Target, a protein-tyrosine-phosphatase: MTSAEAPGPYRVMTVCTGNICRSPMAELVLRDRFEAAGLGGRVVVDSTGISDEERGNPIDRRARSVLAEHGYVVDGTHRARQVRAGDLAARDLVLAMTSQHARALRRLDGAGPVRMYRSFDPAAPRVGPDEPEHVLDIADPWYGGQQDFEDCLAEVEAAADGIVDFVRARLDG

Starting binder, a nanobody (VHH): DVQLVESGGGLVQPGGSLRLSCAASESLFYVFNMAWYRQGPGEQRELVAVILDNGSTKYADSVKGRFTISRDNAKNMVYLLMSNLRPEDTAVYYCNRNEDKPWGQGTQVTVSS

This is the structural model for those sequences.
Amino acid sequence: MTSAEAPGPYRVMTVCTGNICRSPMAELVLRDRFEAAGLGGRVVVDSTGISDEERGNPIDRRARSVLAEHGYVVDGTHRARQVRAGDLAARDLVLAMTSQHARALRRLDGAGPVRMYRSFDPAAPRVGPDEPEHVLDIADPWYGGQQDFEDCLAEVEAAADGIVDFVRARLDG
Amino acid sequence: DVQLVESGGGLVQPGGSLRLSCAASESLFYVFNMAWYRQGPGEQRELVAVILDNGSTKYADSVKGRFTISRDNAKNMVYLLMSNLRPEDTAVYYCNRNEDKPWGQGTQVTVSS
């Protein structure tokens, strides 16, 4: 028996601070895009937060509203959860919503497959290995209004196709 | 457990300045939005200023242009530089993150001639 397990789905996790705004919005958008690409049976998407302060809470009401207005299905099953090192080890791709989230994730597991979410947006600045990642940050809409949630959703959507293309390439080898 | 300790308040004349400090014990301080609130006598607590995890700032209209929020992630500190103070800025000032954390004792700012 090899140490390799039989192939399971490709696992993607999005991460923000509280797991009620940015990362669950990204989770739902990515799930929708993977389904639309015919990859729903091969890719699993979830999300977590750096903090446990929102543990058990649903997606923020305002995030749910903006998702629904843009045609996404929000089924009410999300419960905010804090990330652990085992979560990183169990994922093929971990998508940080900001450079500070990426920093916290790398402190938790430096070998984890952490990438900036917006690094997959073809219109976003290209960031080299020694360049500051914060230019790729997605701002927290929590303290804002409707427009801030719309802006967050737009940034999440803008990177989604690039993420799907990246994962498809991994699946096809 | 997270503790937030406010300091730097005092008695100041109208038009004066103060710098408030908030010390946080959280080791992952840098992933949180931080905010200053204030509560005047008999008033509800109100949001004054926010600094997001990405460094962006937002201000209540009543303080915009006079107050500046900043943070030092290396020292786990949040600051509120208050300039051109007015008697209506008199309040106990509190720092907090996401309003879900327990409130600290706050720091009293009194603006009187």

The target belongs to a family of enzymes that remove phosphate groups from tyrosine residues. Residue numbers run sequentially along each chain as shown, not by an antibody numbering scheme.

The site combines loops and helix surfaces. On the target, Thr17, Ile50, Ser51, Gln100, His101, Arg103, Ala104 and Arg107 meet the binder's CDR1. Arg22, Asp137, Ala139 and Asp148 face its CDR2, and the acidic pair Glu53 and Glu54 lies near its CDR3. Target Tyr143 sits centrally, touched by binder residues from CDR1, CDR2 and the framework.

Each variant below carries one substitution on the incumbent, the best design so far. The incumbent at the outset is the starting binder. Everything here, structures and binding effects alike, is a model's prediction and not an experimental finding.

## Variant 1: S56R

Problem: Binder Ser56, in CDR2, makes no steady contact with the target. What happens when S56R puts a long, positively charged side chain there?

Solution: The variant ranks lower than the incumbent, which stays unchanged. Arg56 only grazes target Ala139. A likely reason is that alanine, small and nonpolar, gives the new charge nothing to pair with.

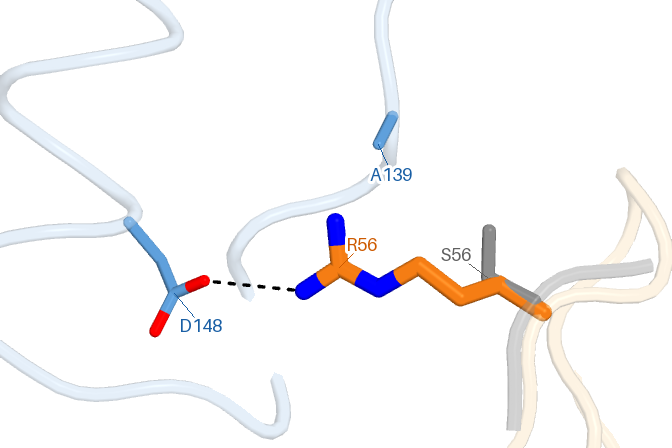
Close-up of S56R near target Ala139 and Asp148, with the old side chain in gray, the new one in orange and the target's residues in blue. Here and below, any dashes link polar atoms that lie close in one sampled model; the description keeps to bonds found in a majority of the models.

## Variant 2: N54Y

Problem: Binder Asn54, also in CDR2, rests against target Asp137 and Ala139. Can N54Y, which brings in a large aromatic ring, make use of the same spot?

Solution: This substitution is predicted to diminish binding strongly, so Asn54 remains in the incumbent. The model does not settle on a placement for Tyr54, and no new contacts can be read with confidence. The ring may simply be too big for a place that holds a compact side chain.

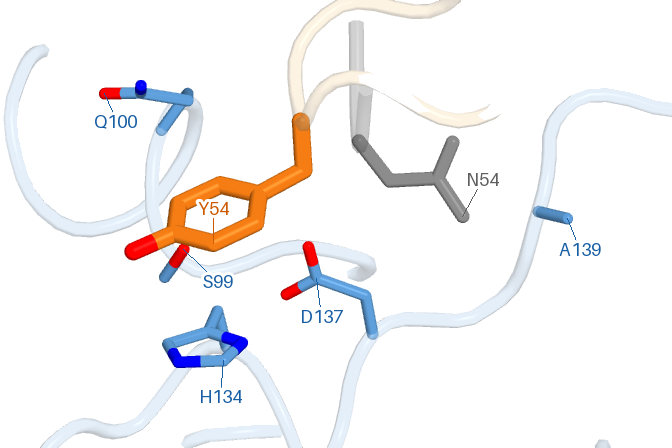
Close-up of N54Y with target Ser99, Gln100, His134, Asp137 and Ala139.

## Variant 3: Y30V

Problem: Binder Tyr30, in CDR1, lies against target Gln100, Arg103 and Ala104 and hydrogen-bonds to Arg107. Does the position need all of that, or will the smaller, purely nonpolar side chain of Y30V do?

Solution: Predicted affinity decreases, and the incumbent keeps Tyr30. The position of Val30 is uncertain in the model. Valine has neither an aromatic ring nor a hydroxyl group, so it probably cannot replace both the broad packing and the hydrogen bond.

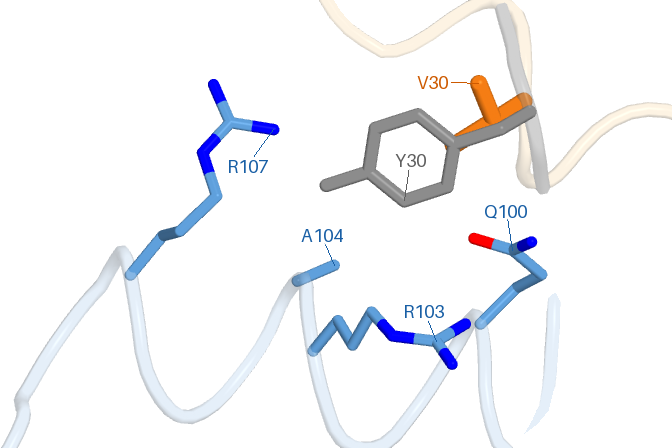
Close-up of Y30V with target Gln100, Arg103, Ala104 and Arg107.

## Variant 4: D53S

Problem: Binder Asp53, in CDR2, forms a salt bridge with target Arg22, yet it also sits close to target Asp140, which carries the same negative charge. D53S removes the charge and shortens the side chain. Which of the two neighbors matters more?

Solution: The variant ranks far lower, and Asp53 stays. Ser53 has no reliable modelled placement. The size of the drop suggests that losing the attraction to Arg22 costs more than is gained by easing the repulsion from Asp140.

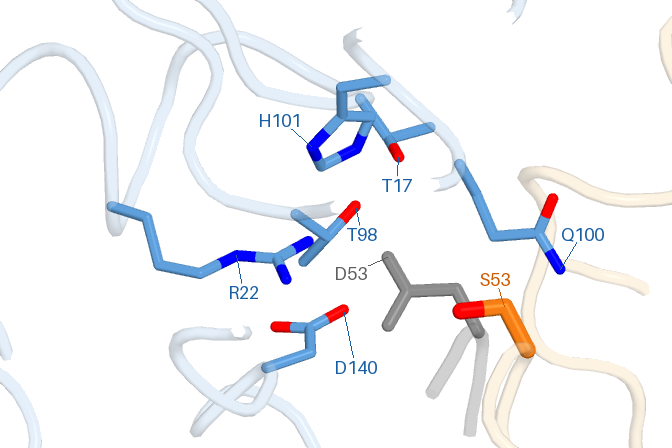
Close-up of D53S with target Thr17, Arg22, Thr98, Gln100, His101 and Asp140.

## Variant 5: A35L

Problem: Binder Ala35, at the end of CDR1, packs against target Tyr143. Would the larger nonpolar side chain of A35L cover more of that ring?

Solution: It is predicted to diminish binding, and the incumbent is retained. The model leaves the pose of Leu35 unresolved. Leucine is as nonpolar as alanine but considerably bulkier, so crowding is the likelier explanation.

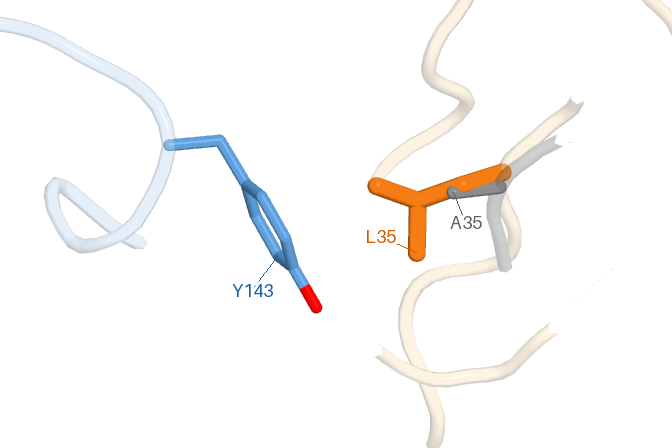
Close-up of A35L with target Tyr143.

## Variant 6: V31I

Problem: Binder Val31, in CDR1, packs on target Ile50, Gln100 and His101, while its backbone hydrogen-bonds to Thr17. V31I adds a single carbon to the side chain. Is there space for it?

Solution: Predicted affinity decreases, so Val31 is kept. Where Ile31 sits is unclear from the model. Since the two side chains share the same nonpolar character, the added size is the natural suspect.

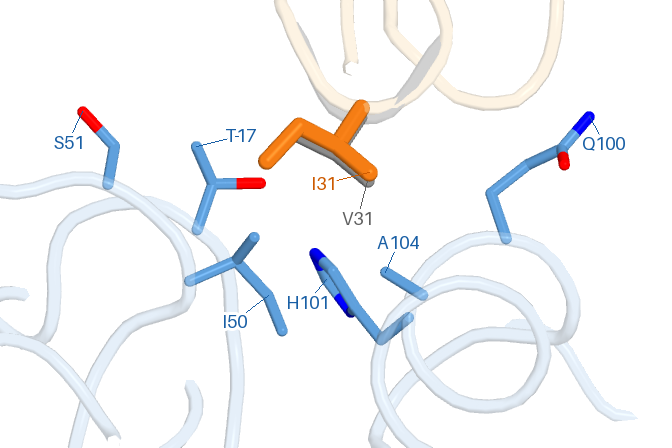
Close-up of V31I on the starting binder, with target Thr17, Ile50, Ser51, Gln100, His101 and Ala104.

## Variant 7: D53Q

Problem: Asp53 comes up again, with its salt bridge to target Arg22 and its like-charged neighbor Asp140. D53Q removes the charge but offers a longer side chain that can still hydrogen-bond. Can reach and polarity stand in for charge?

Solution: The variant ranks far lower than the incumbent, which does not change. Gln53 has no dependable modelled position. Serine and glutamine differ in length but are both neutral, so the shared loss of negative charge beside Arg22 is the simplest reading.

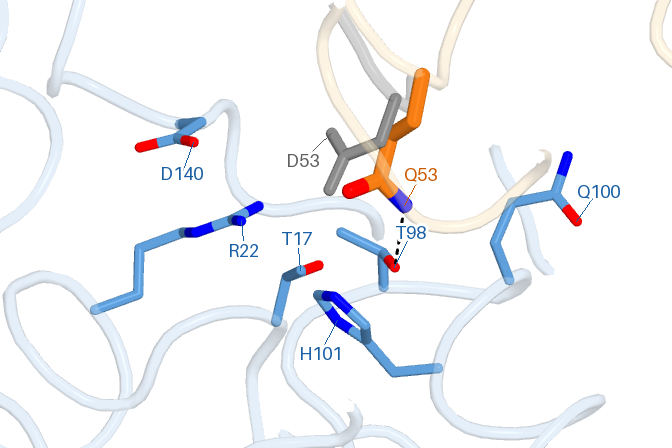
Close-up of D53Q with target Thr17, Arg22, Thr98, Gln100, His101 and Asp140.

## Variant 8: E99P

Problem: Binder Glu99, in CDR3, has no steady contact with the target. E99P swaps a flexible, negatively charged side chain for a compact, nonpolar ring. Does that give the position a role?

Solution: This substitution is predicted to boost binding, and Pro99 is carried forward in a new incumbent. Pro99 now packs on target Trp142. A nonpolar ring suits a large aromatic surface better than a charged side chain does, which may account for the gain.

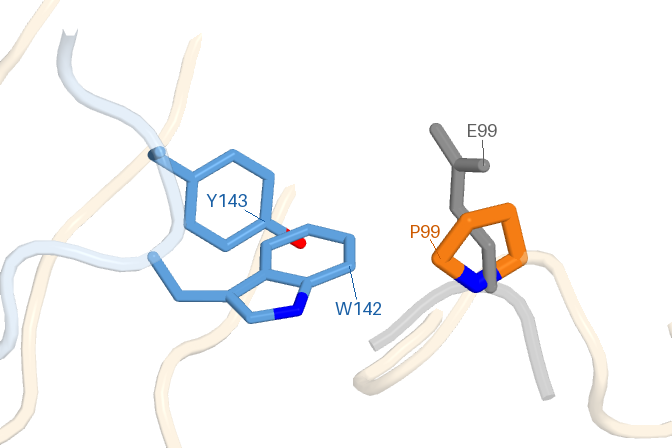
Close-up of E99P with target Trp142 and Tyr143.

## Variant 9: V31I, with Pro99 in place

Problem: The incumbent now has Pro99, and Val31 still packs on target Ile50, Gln100 and His101, with its backbone bonded to Thr17. How does V31I fare in this setting?

Solution: It ranks lower, and Val31 stays. This time the model does place Ile31: the backbone hydrogen bond to Thr17 survives, and the side chain packs on Thr17, Ile50 and His101, but contact with Gln100 is gone. The extra bulk seems to shift the packing without improving it, in line with the earlier result.

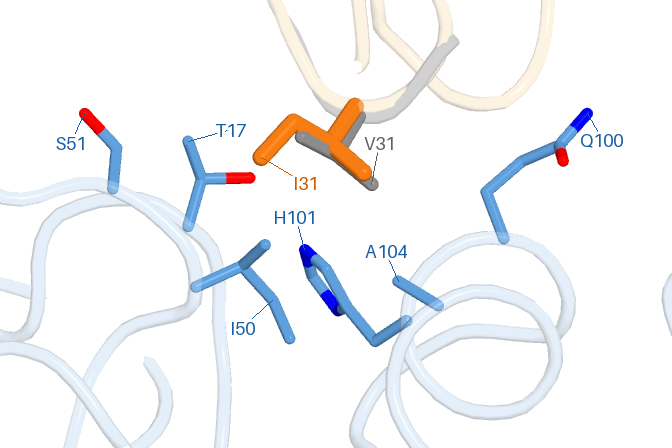
Close-up of V31I on the Pro99-containing binder, with target Thr17, Ile50, Ser51, Gln100, His101 and Ala104.

## Variant 10: V50I

Problem: Binder Val50, in CDR2, packs on target Tyr143. V50I makes the same one-carbon extension, now beside an aromatic ring. Does it tighten the packing?

Solution: Predicted affinity decreases sharply, and the incumbent keeps Val50. Ile50 of the binder still packs on Tyr143, but the neighboring framework residue Leu47 loses its own contact with that ring. The larger side chain may be disturbing packing shared among several binder residues.

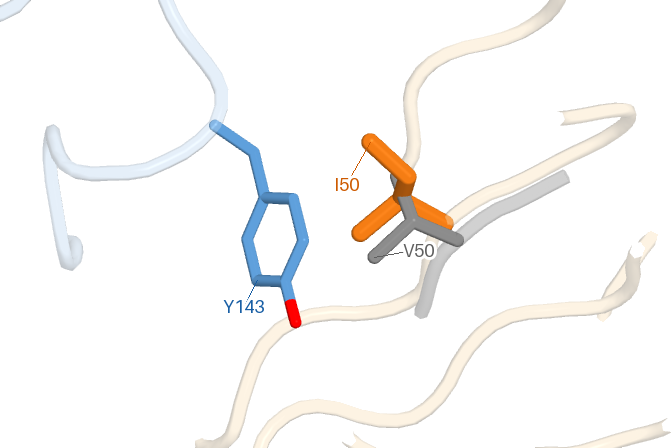
Close-up of V50I with target Tyr143.

## Variant 11: N33S

Problem: Binder Asn33, in CDR1, hydrogen-bonds to target Asp140 and packs on both Asp140 and Tyr143. N33S keeps a polar group but trims the side chain. Is the smaller residue enough?

Solution: The variant ranks higher, and Ser33 joins Pro99 in the incumbent. Ser33 keeps the hydrogen bond to Asp140 and the packing on Tyr143, while its packing on Asp140 disappears. These contacts show what is preserved, not where the gain comes from; a looser fit around a smaller side chain is only a possibility.

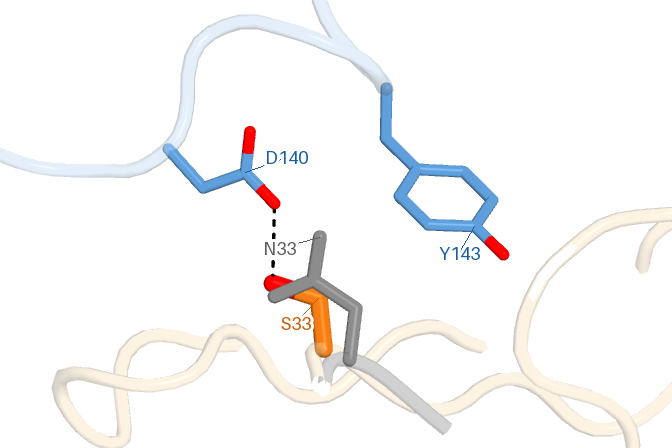
Close-up of N33S with target Asp140 and Tyr143.

## Variant 12: R97M

Problem: Binder Arg97, in CDR3, forms a salt bridge with target Glu53, and its backbone hydrogen-bonds to Tyr143. R97M gives up the charge for a flexible nonpolar side chain. How much does the salt bridge count for?

Solution: The predicted ranking is essentially unchanged, so the incumbent stands. Met97 makes only slight contact with Glu53 and Tyr143. The salt bridge may therefore add little net binding in the model, though the contacts do not show what offsets its loss.

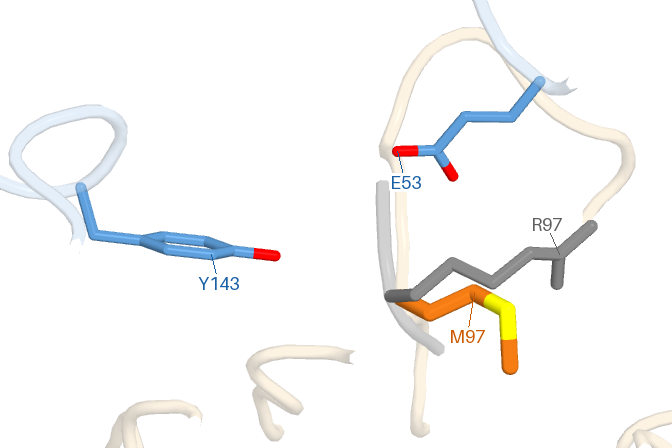
Close-up of R97M with target Glu53 and Tyr143.

## Variant 13: K58I

Problem: Binder Lys58, in CDR2, forms a salt bridge with target Asp148. What does K58I do by replacing the charge with a branched nonpolar side chain?

Solution: Predicted affinity holds about level, and Lys58 stays. The salt bridge is gone, and Ile58 has only a light touch on Tyr143. As modelled, this charge pair appears to contribute little overall.

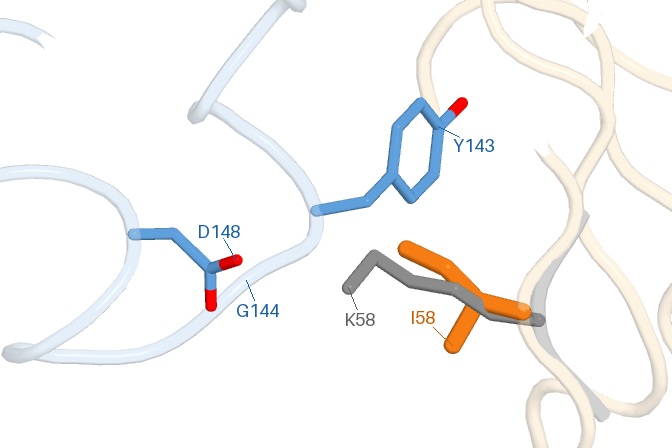
Close-up of K58I with target Tyr143, Gly144 and Asp148.

## Variant 14: L52G

Problem: Binder Leu52, in CDR2, packs on target Tyr143. L52G removes the side chain altogether. Does the interface miss it?

Solution: The variant ranks level with the incumbent, which is kept. Gly52 has no steady contact with the target. Elsewhere, Val31 gains packing on Thr17, while Tyr30 loses its hydrogen bond to Arg107. These mixed changes may balance out, but they do not prove why the ranking holds.

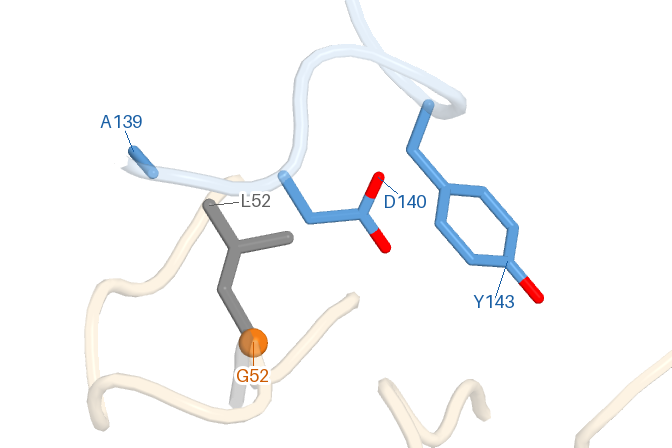
Close-up of L52G with target Ala139, Asp140 and Tyr143.

## Variant 15: L52I

Problem: Leu52 can also be reshaped instead of removed. L52I keeps the size and nonpolar character but moves the branch point closer to the backbone. Does shape matter against target Tyr143?

Solution: There is no meaningful predicted change, and Leu52 remains. Ile52 packs on Tyr143 and also on Asp140, while Val31 picks up packing on Thr17. Such similar side chains may be nearly interchangeable here, and the added contacts bring no clear benefit.

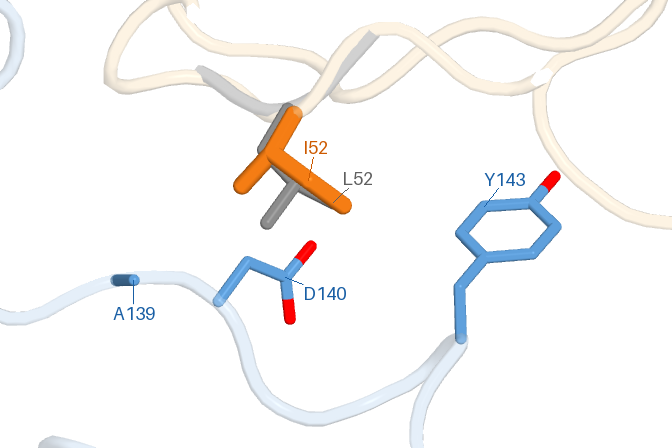
Close-up of L52I with target Ala139, Asp140 and Tyr143.

## Variant 16: N54T

Problem: Asn54 packs on target Asp137 and Ala139. N54T offers another compact polar side chain. Is asparagine itself required?

Solution: The predicted ranking barely moves, and Asn54 stays in the incumbent. Thr54 keeps its packing on Asp137 but not on Ala139, and Val31 gains contact with Thr17. Unlike the bulky tyrosine tried earlier, threonine is small, which probably explains why it is tolerated.

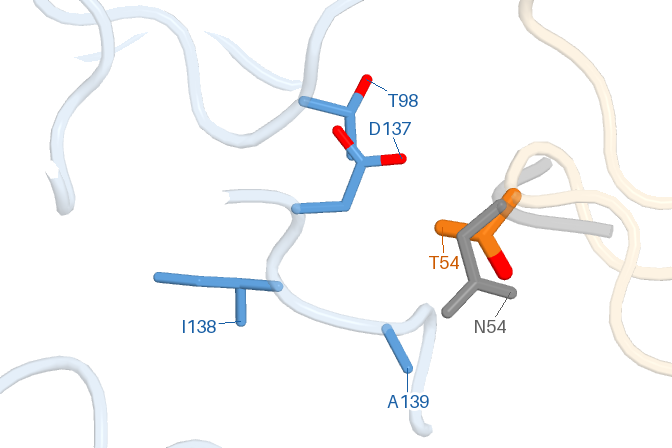
Close-up of N54T with target Thr98, Asp137, Ile138 and Ala139.

## The overall best

The best design is the starting nanobody with E99P and N33S. It is predicted to rank far higher than the start, and its modelled interface carries moderate confidence.

Best binder: DVQLVESGGGLVQPGGSLRLSCAASESLFYVFSMAWYRQGPGEQRELVAVILDNGSTKYADSVKGRFTISRDNAKNMVYLLMSNLRPEDTAVYYCNRNPDKPWGQGTQVTVSS

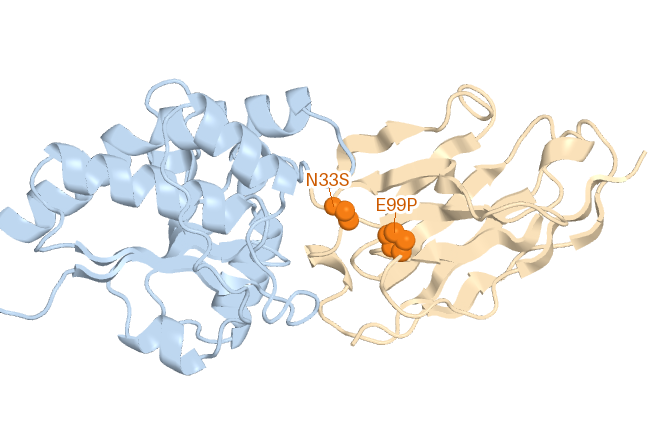
The whole complex, with the target in pale blue, the binder in pale orange and the side chains that differ from the start, Ser33 and Pro99, as orange spheres.

## What this target wants from a binder

The predictions favor a negative charge at binder position 53, facing target Arg22: both neutral replacements bring large losses. They also favor tyrosine at position 30, where an aromatic ring and a hydroxyl group meet Gln100, Arg103, Ala104 and Arg107; valine is the only alternative tried.

Around target Tyr143, small nonpolar residues do best at positions 35 and 50, and the larger ones tried there are predicted to weaken binding. Position 31 likewise favors valine over isoleucine in both settings tested. Position 33 favors a small polar residue that keeps the hydrogen bond to Asp140, though the reason for serine's advantage is unsettled. At position 99, compact, nonpolar proline suits Trp142 better than glutamate.

Other positions look more forgiving. Position 54 accepts asparagine or threonine but not bulky tyrosine. Position 52 tolerates leucine, isoleucine or even glycine, and the salt bridges from Arg97 and Lys58 can each be lost singly with little predicted effect; losing both together is untested.

The predictions advise against neutralizing position 53, adding bulk beside Tyr143 at positions 35 and 50, or placing an arginine at position 56, where it finds no partner.